Student: The target is an IstB domain ATP-binding protein.

Target sequence: MTTPIHTALGDWPTRAASNTTPTTNGPTLAELQADADRREMDAIRARQAANRAIVYTRRRPTRYANATYNQLTPAQNPDGKITRWWDHGPRALVLAGPARTGKTTAAYAIANDVHNRDTWVTVWTAADLSAALKPDSTEPFAYDYATTCPLLVLDDLGRERVTDWWLEQLQRIVDARCAHQRRLIVTTNSGPNADAAYDELATRYGHPVVERLIDDGGVLVLDGPAVRRVVNQW

Starting binder: NLKIGHRLYKEVAKEYGVDAAIDFLADAAQLLNSGEFDLSDAADRKRFREELEQLARDTKRVYAEDGRDDELTP

Tutor: Every structure and effect on binding here is computed rather than measured, reflecting how a structure prediction model judges the interface.

Student: The first trial is A29E, in the binder's second helix, where alanine touches target F141. What happens?

Tutor: It is predicted to strengthen binding and becomes the parent sequence, the one to beat. Glutamate keeps the F141 contact, adding a salt bridge to target R58 and a hydrogen bond to Y145. These probably outweigh repulsion from the target's nearby E139.

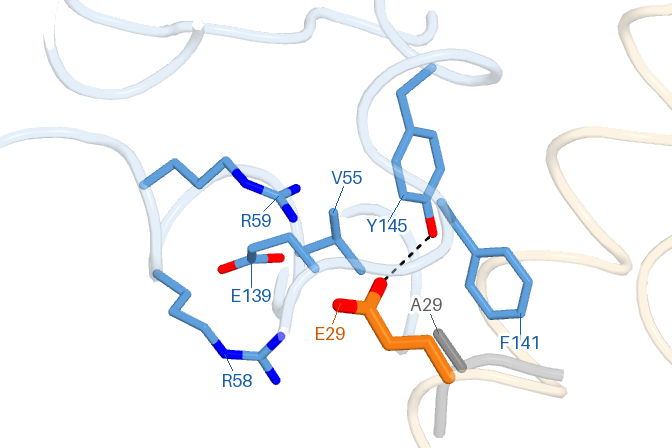
A29E, with the old side chain gray, the new one orange, and target residues including R58, E139, F141 and Y145 blue. Throughout, dashed lines are the polar contacts of just the one model drawn; only those that persist from model to model count as bonds in the text.

Student: Binder D27 forms a salt bridge with target R47 and hydrogen bonds with Q48 and N51. What about D27Q?

Tutor: It is computed to be strongly unfavorable. Glutamine only grazes those partners, and binder D58 and T59 lose their bonds to target R47 and Q48. Aspartate seems to anchor a wider polar network.

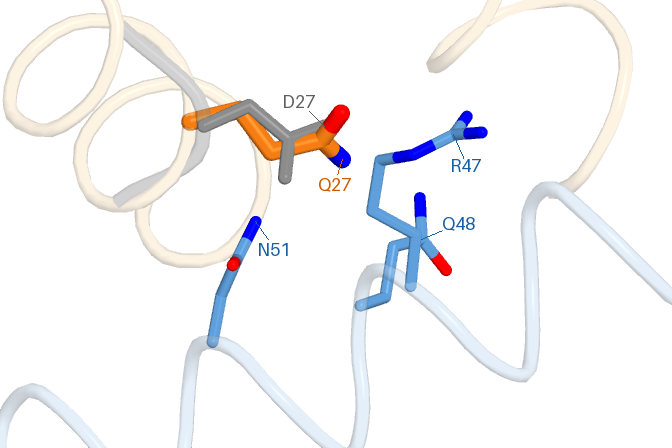
D27Q beside target R47, Q48 and N51.

Student: Binder L55, in the third helix, hardly reaches target R47. How does L55Y fare?

Tutor: Predicted binding is about the same, so the parent sequence stays, as with any tie. Tyrosine does lie against R47, but that contact apparently adds little.

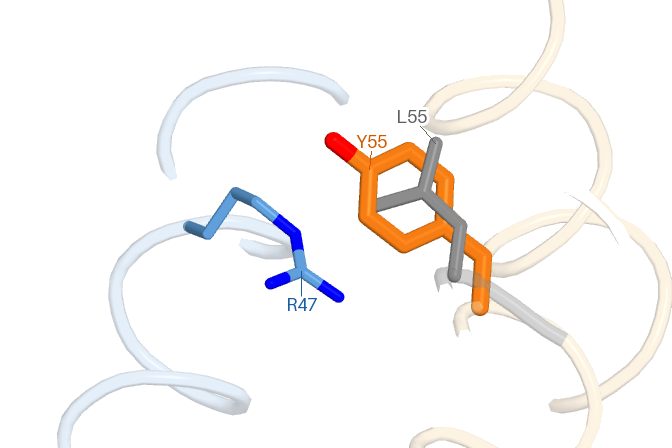
L55Y beside target R47.

Student: In the second helix, binder I22 rests against target W120, Y145, T148 and C149. What does I22H do?

Tutor: It is computed to be neutral. Histidine keeps those neighbors and hydrogen-bonds to T148, perhaps just repaying the cost of shielding a polar ring from water.

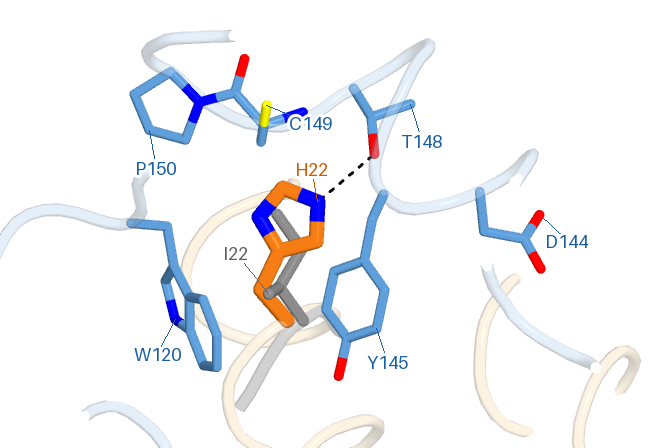
I22H among target W120, Y145, T148 and C149.

Student: And D23V? Binder D23 touches target Q48, hydrogen-bonds to W120 and pairs with the charge of R52.

Tutor: The design is about as likely to bind, by the model. Valine gives up both polar bonds but sits against Q48 and W120, suggesting that this aspartate's charge is dispensable.

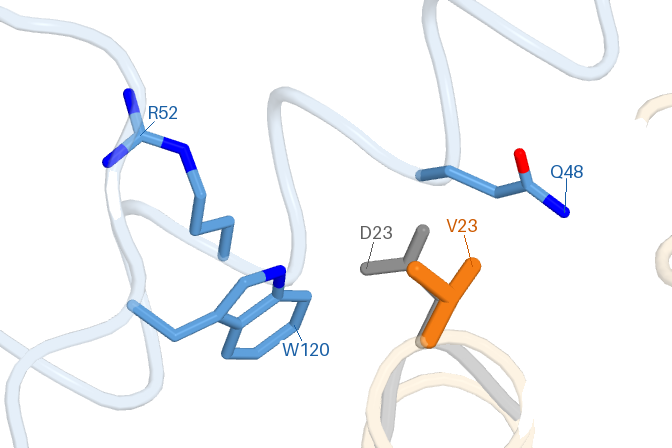
D23V with target Q48, R52 and W120.

Student: In the first helix, binder H6 touches target F141 and hydrogen-bonds to D144 and the P140 backbone. What comes of H6R?

Tutor: Predicted binding hardly shifts. Arginine keeps the backbone bond and forms a salt bridge with D144 but leaves F141, possibly an even trade.

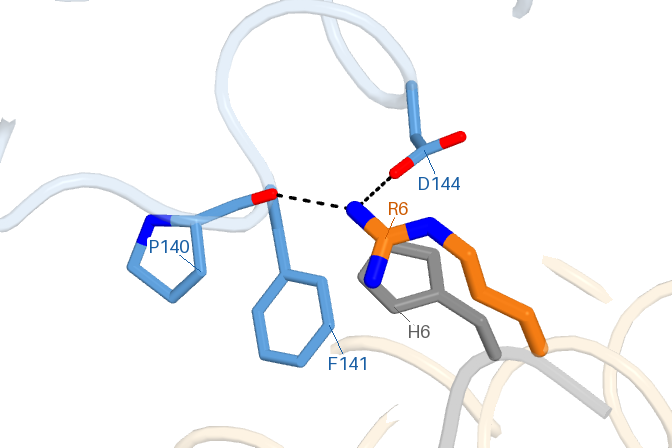
H6R with target P140, F141 and D144.

Student: Nearby, binder Y9 leans on target D144 and hydrogen-bonds to T148. Does Y9H matter?

Tutor: Not appreciably, by the model. Histidine stays against D144 without the T148 bond, which therefore seems to contribute little.

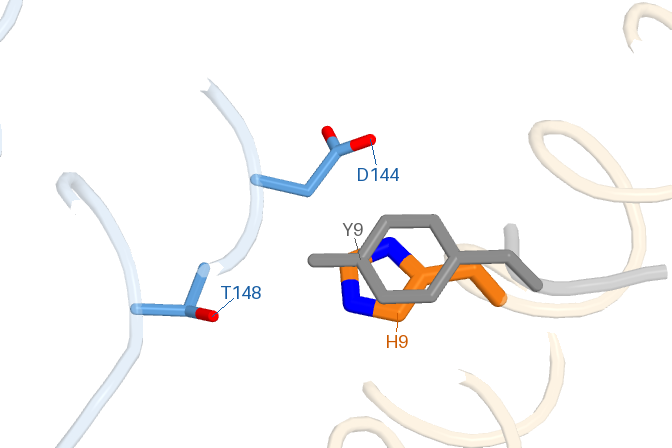
Y9H beside target D144 and T148.

Student: What about I22K, replacing the isoleucine that meets target W120, Y145, T148 and C149?

Tutor: It is predicted to weaken binding. Lysine exchanges target Y145 for P150 and hydrogen-bonds to the T148 backbone. The likely cost is placing a charge on a largely nonpolar patch with no salt bridge to compensate.

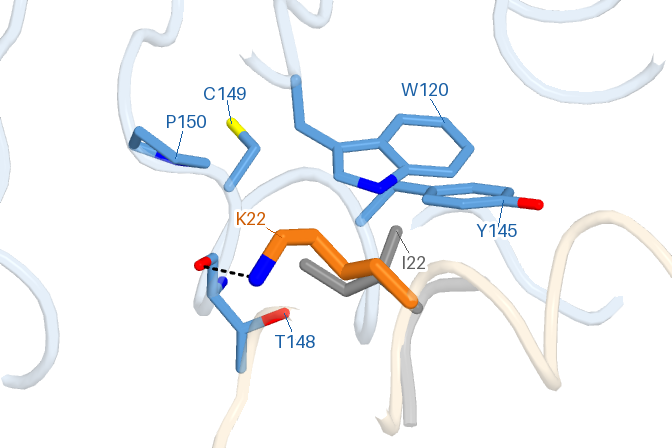
I22K among target W120, Y145, T148, C149 and P150.

Student: Binder L72, in the fourth helix, has no stable contact with the target. What does L72E change?

Tutor: Essentially nothing in predicted binding. Glutamate finds no lasting partner either, as expected for a position outside the interface.

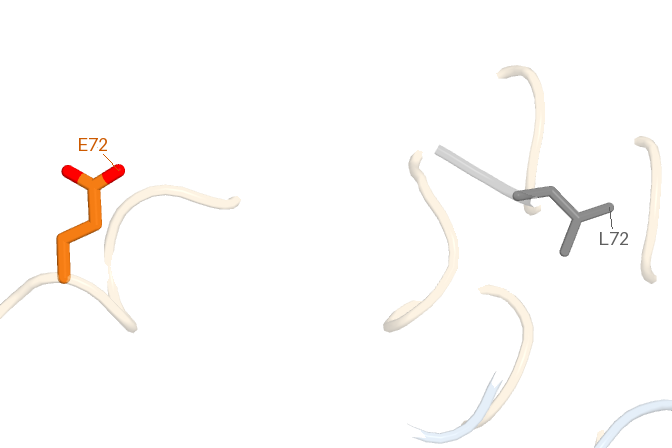
L72E, with the old binder overlaid on the new pose and no target residue near enough to draw.

Student: Binder Q30 lies against target N51 and I54. How does Q30Y turn out?

Tutor: The design is less likely to bind, by the model. Tyrosine touches the same residues, and its helix even gains contacts elsewhere, so the contacts do not explain the decline.

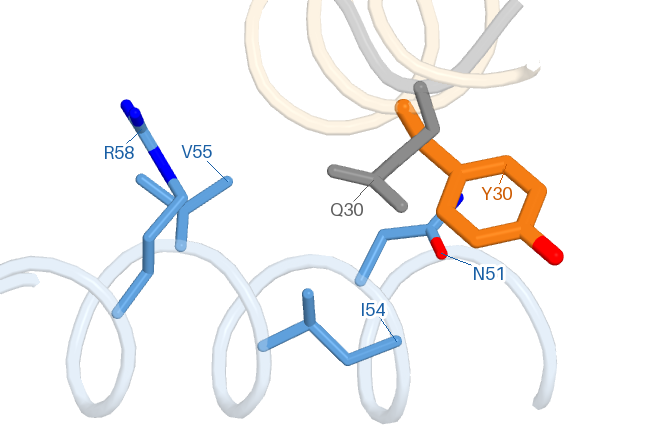
Q30Y with target N51, I54, V55 and R58.

Student: Binder A26 sits against target N51 and W120. What happens when A26G removes its methyl group?

Tutor: The substitution is computed to be favorable and joins A29E in the parent sequence. Glycine only brushes target N51, W120 and Y145, while binder D27 now nestles against target Q48. Removing the methyl may let the helix settle better, despite glycine's usual cost to helix stability.

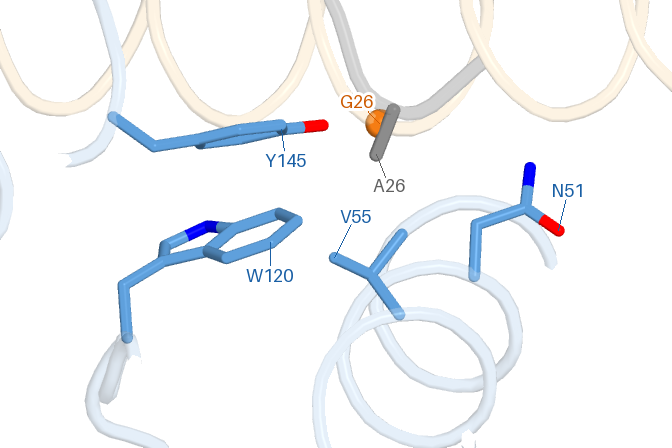
A26G with target N51, V55, W120 and Y145.

Student: I22V shortens the side chain facing target W120, Y145, T148 and C149. What is the result?

Tutor: Predicted binding holds steady. Valine loses Y145 but keeps the rest, so reaching that tyrosine from here seems unnecessary.

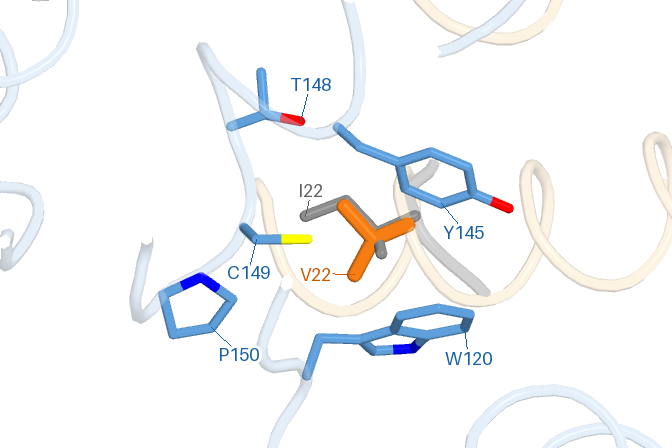
I22V among target W120, Y145, T148 and C149.

Student: And D27T, replacing the aspartate bonded to target R47, Q48 and N51?

Tutor: It is computed to be unfavorable. Threonine touches R47 and keeps the N51 hydrogen bond, but the salt bridge and Q48 bond disappear. Binder D58 also loses its bridge to target R47, as with D27Q, suggesting that the network depends on the carboxylate of D27.

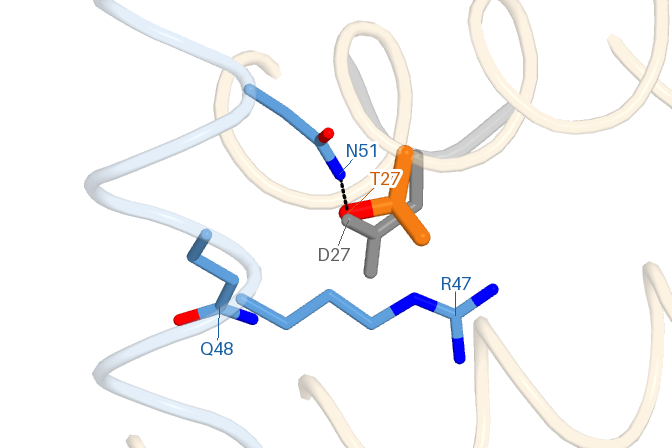
D27T beside target R47, Q48 and N51.

Student: Y9F removes the hydroxyl from the tyrosine that touches target D144 and hydrogen-bonds to T148. What follows?

Tutor: It is a computed tie. Phenylalanine contacts both residues without the hydrogen bond, agreeing with Y9H that the bond is probably optional.

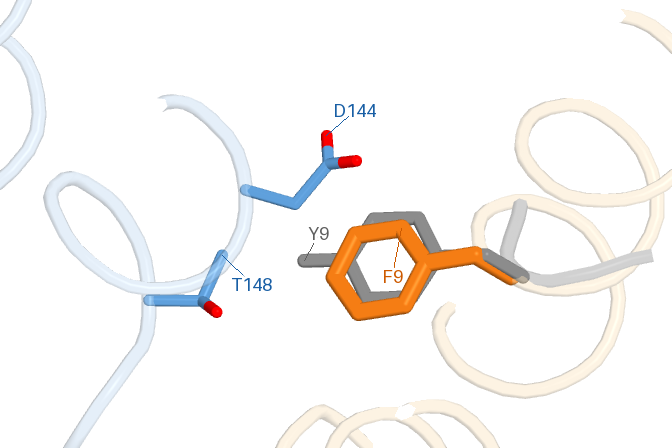
Y9F beside target D144 and T148.

Student: What does I22P do, with proline replacing the isoleucine against target W120, Y145, T148 and C149?

Tutor: It makes the design more likely to bind, by the model, and enters the parent sequence. Proline keeps all but Y145. The binder's first helix also changes its contacts: L2, H6 and Y9 gain packing against target T138, P140 and F141 respectively, while Y9 leaves D144 and T148. Binder E29 is no longer close to target E139. Proline is often tolerated near the start of a helix, as here, and its rigid backbone may favor this adjusted fit.

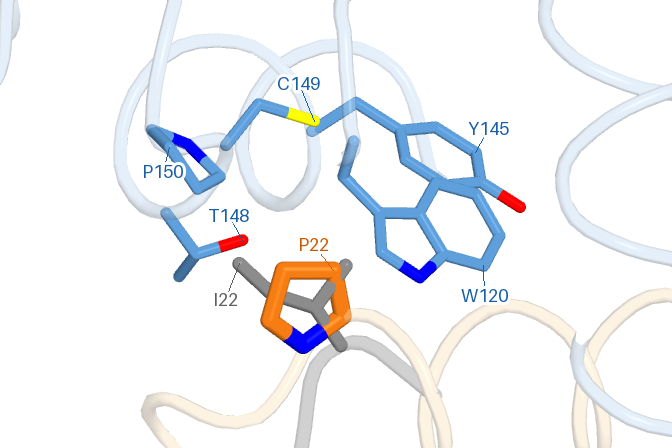
I22P among target W120, Y145, T148 and C149.

Student: Binder L25 fits against target F141, D144 and Y145. How about L25V?

Tutor: No real change in binding is predicted. Valine reaches the same residues, so a smaller nonpolar side chain appears sufficient.

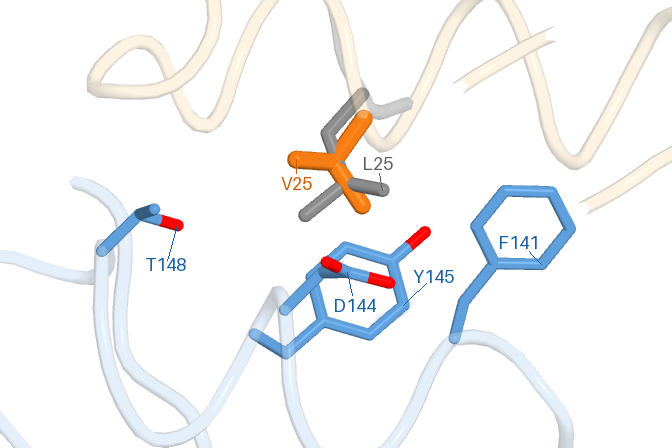
L25V with target F141, D144, Y145 and T148.

Student: Binder E29 forms a salt bridge with target R58, touches F141 and Y145, and hydrogen-bonds to Y145. What is the call on E29F?

Tutor: It is predicted to weaken binding. Phenylalanine lies against target V55 and F141, but that nonpolar contact apparently cannot replace the lost salt bridge and hydrogen bond.

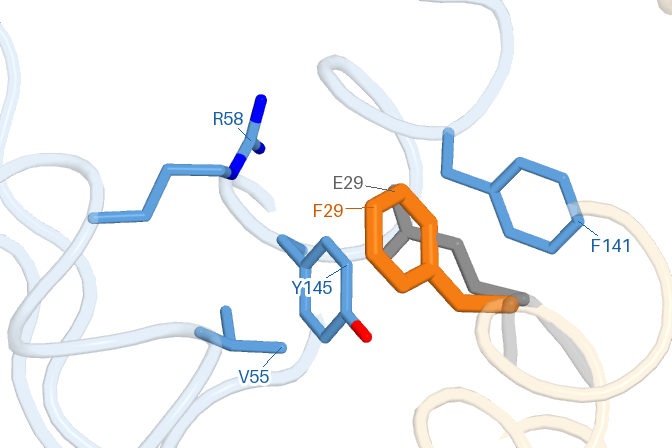
E29F with target V55, R58, F141 and Y145.

Student: In the third helix, binder R61 forms a salt bridge with target E40 and rests on M41. What about R61L?

Tutor: It is computed to be neutral. Leucine retains only the M41 contact, suggesting that this salt bridge is worth little.

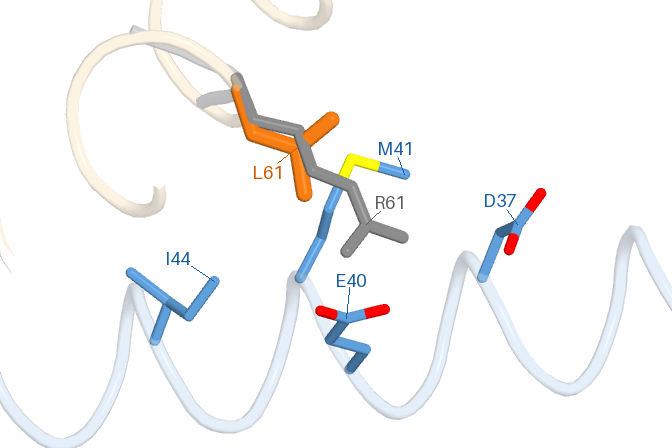
R61L with target D37, E40, M41 and I44.

Student: Which design is best overall?

Tutor: The one carrying I22P/A26G/A29E. By the model, it is far more likely to bind than the starting binder, and its interface is predicted with confidence.

Final binder: NLKIGHRLYKEVAKEYGVDAAPDFLGDAEQLLNSGEFDLSDAADRKRFREELEQLARDTKRVYAEDGRDDELTP

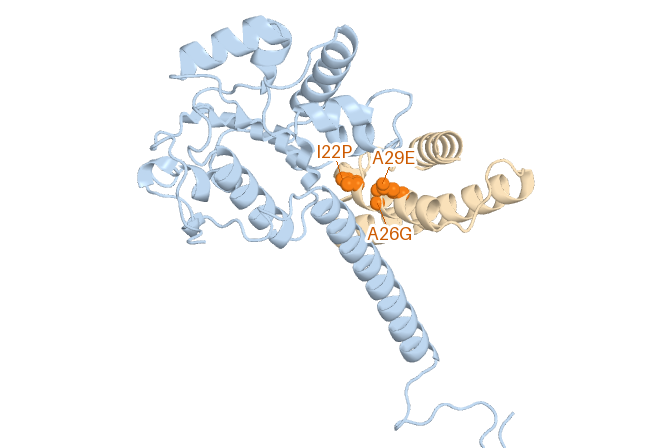
The final complex, with the target pale blue, the binder pale orange and the side chains changed by I22P/A26G/A29E as orange spheres.

Student: So what does this target want from a binder?

Tutor: The predictions favor acidic anchors on the binder's second helix: aspartate at 27 for target R47, Q48 and N51, and glutamate at 29 for target R58 and Y145. They also favor a compact surface facing target W120, with proline at binder position 22 and glycine at 26.

Around that core, the predictions are more tolerant. Binder position 25 takes leucine or valine against target F141 and Y145, position 6 takes histidine or arginine, and position 9 accepts each aromatic ring tried. The charges at binder positions 23 and 61 can each give way to a nonpolar side chain, so a modelled salt bridge is not necessarily an important one.

The predictions argue against neutral replacements for the acids at binder positions 27 and 29, lysine at 22 and tyrosine at 30.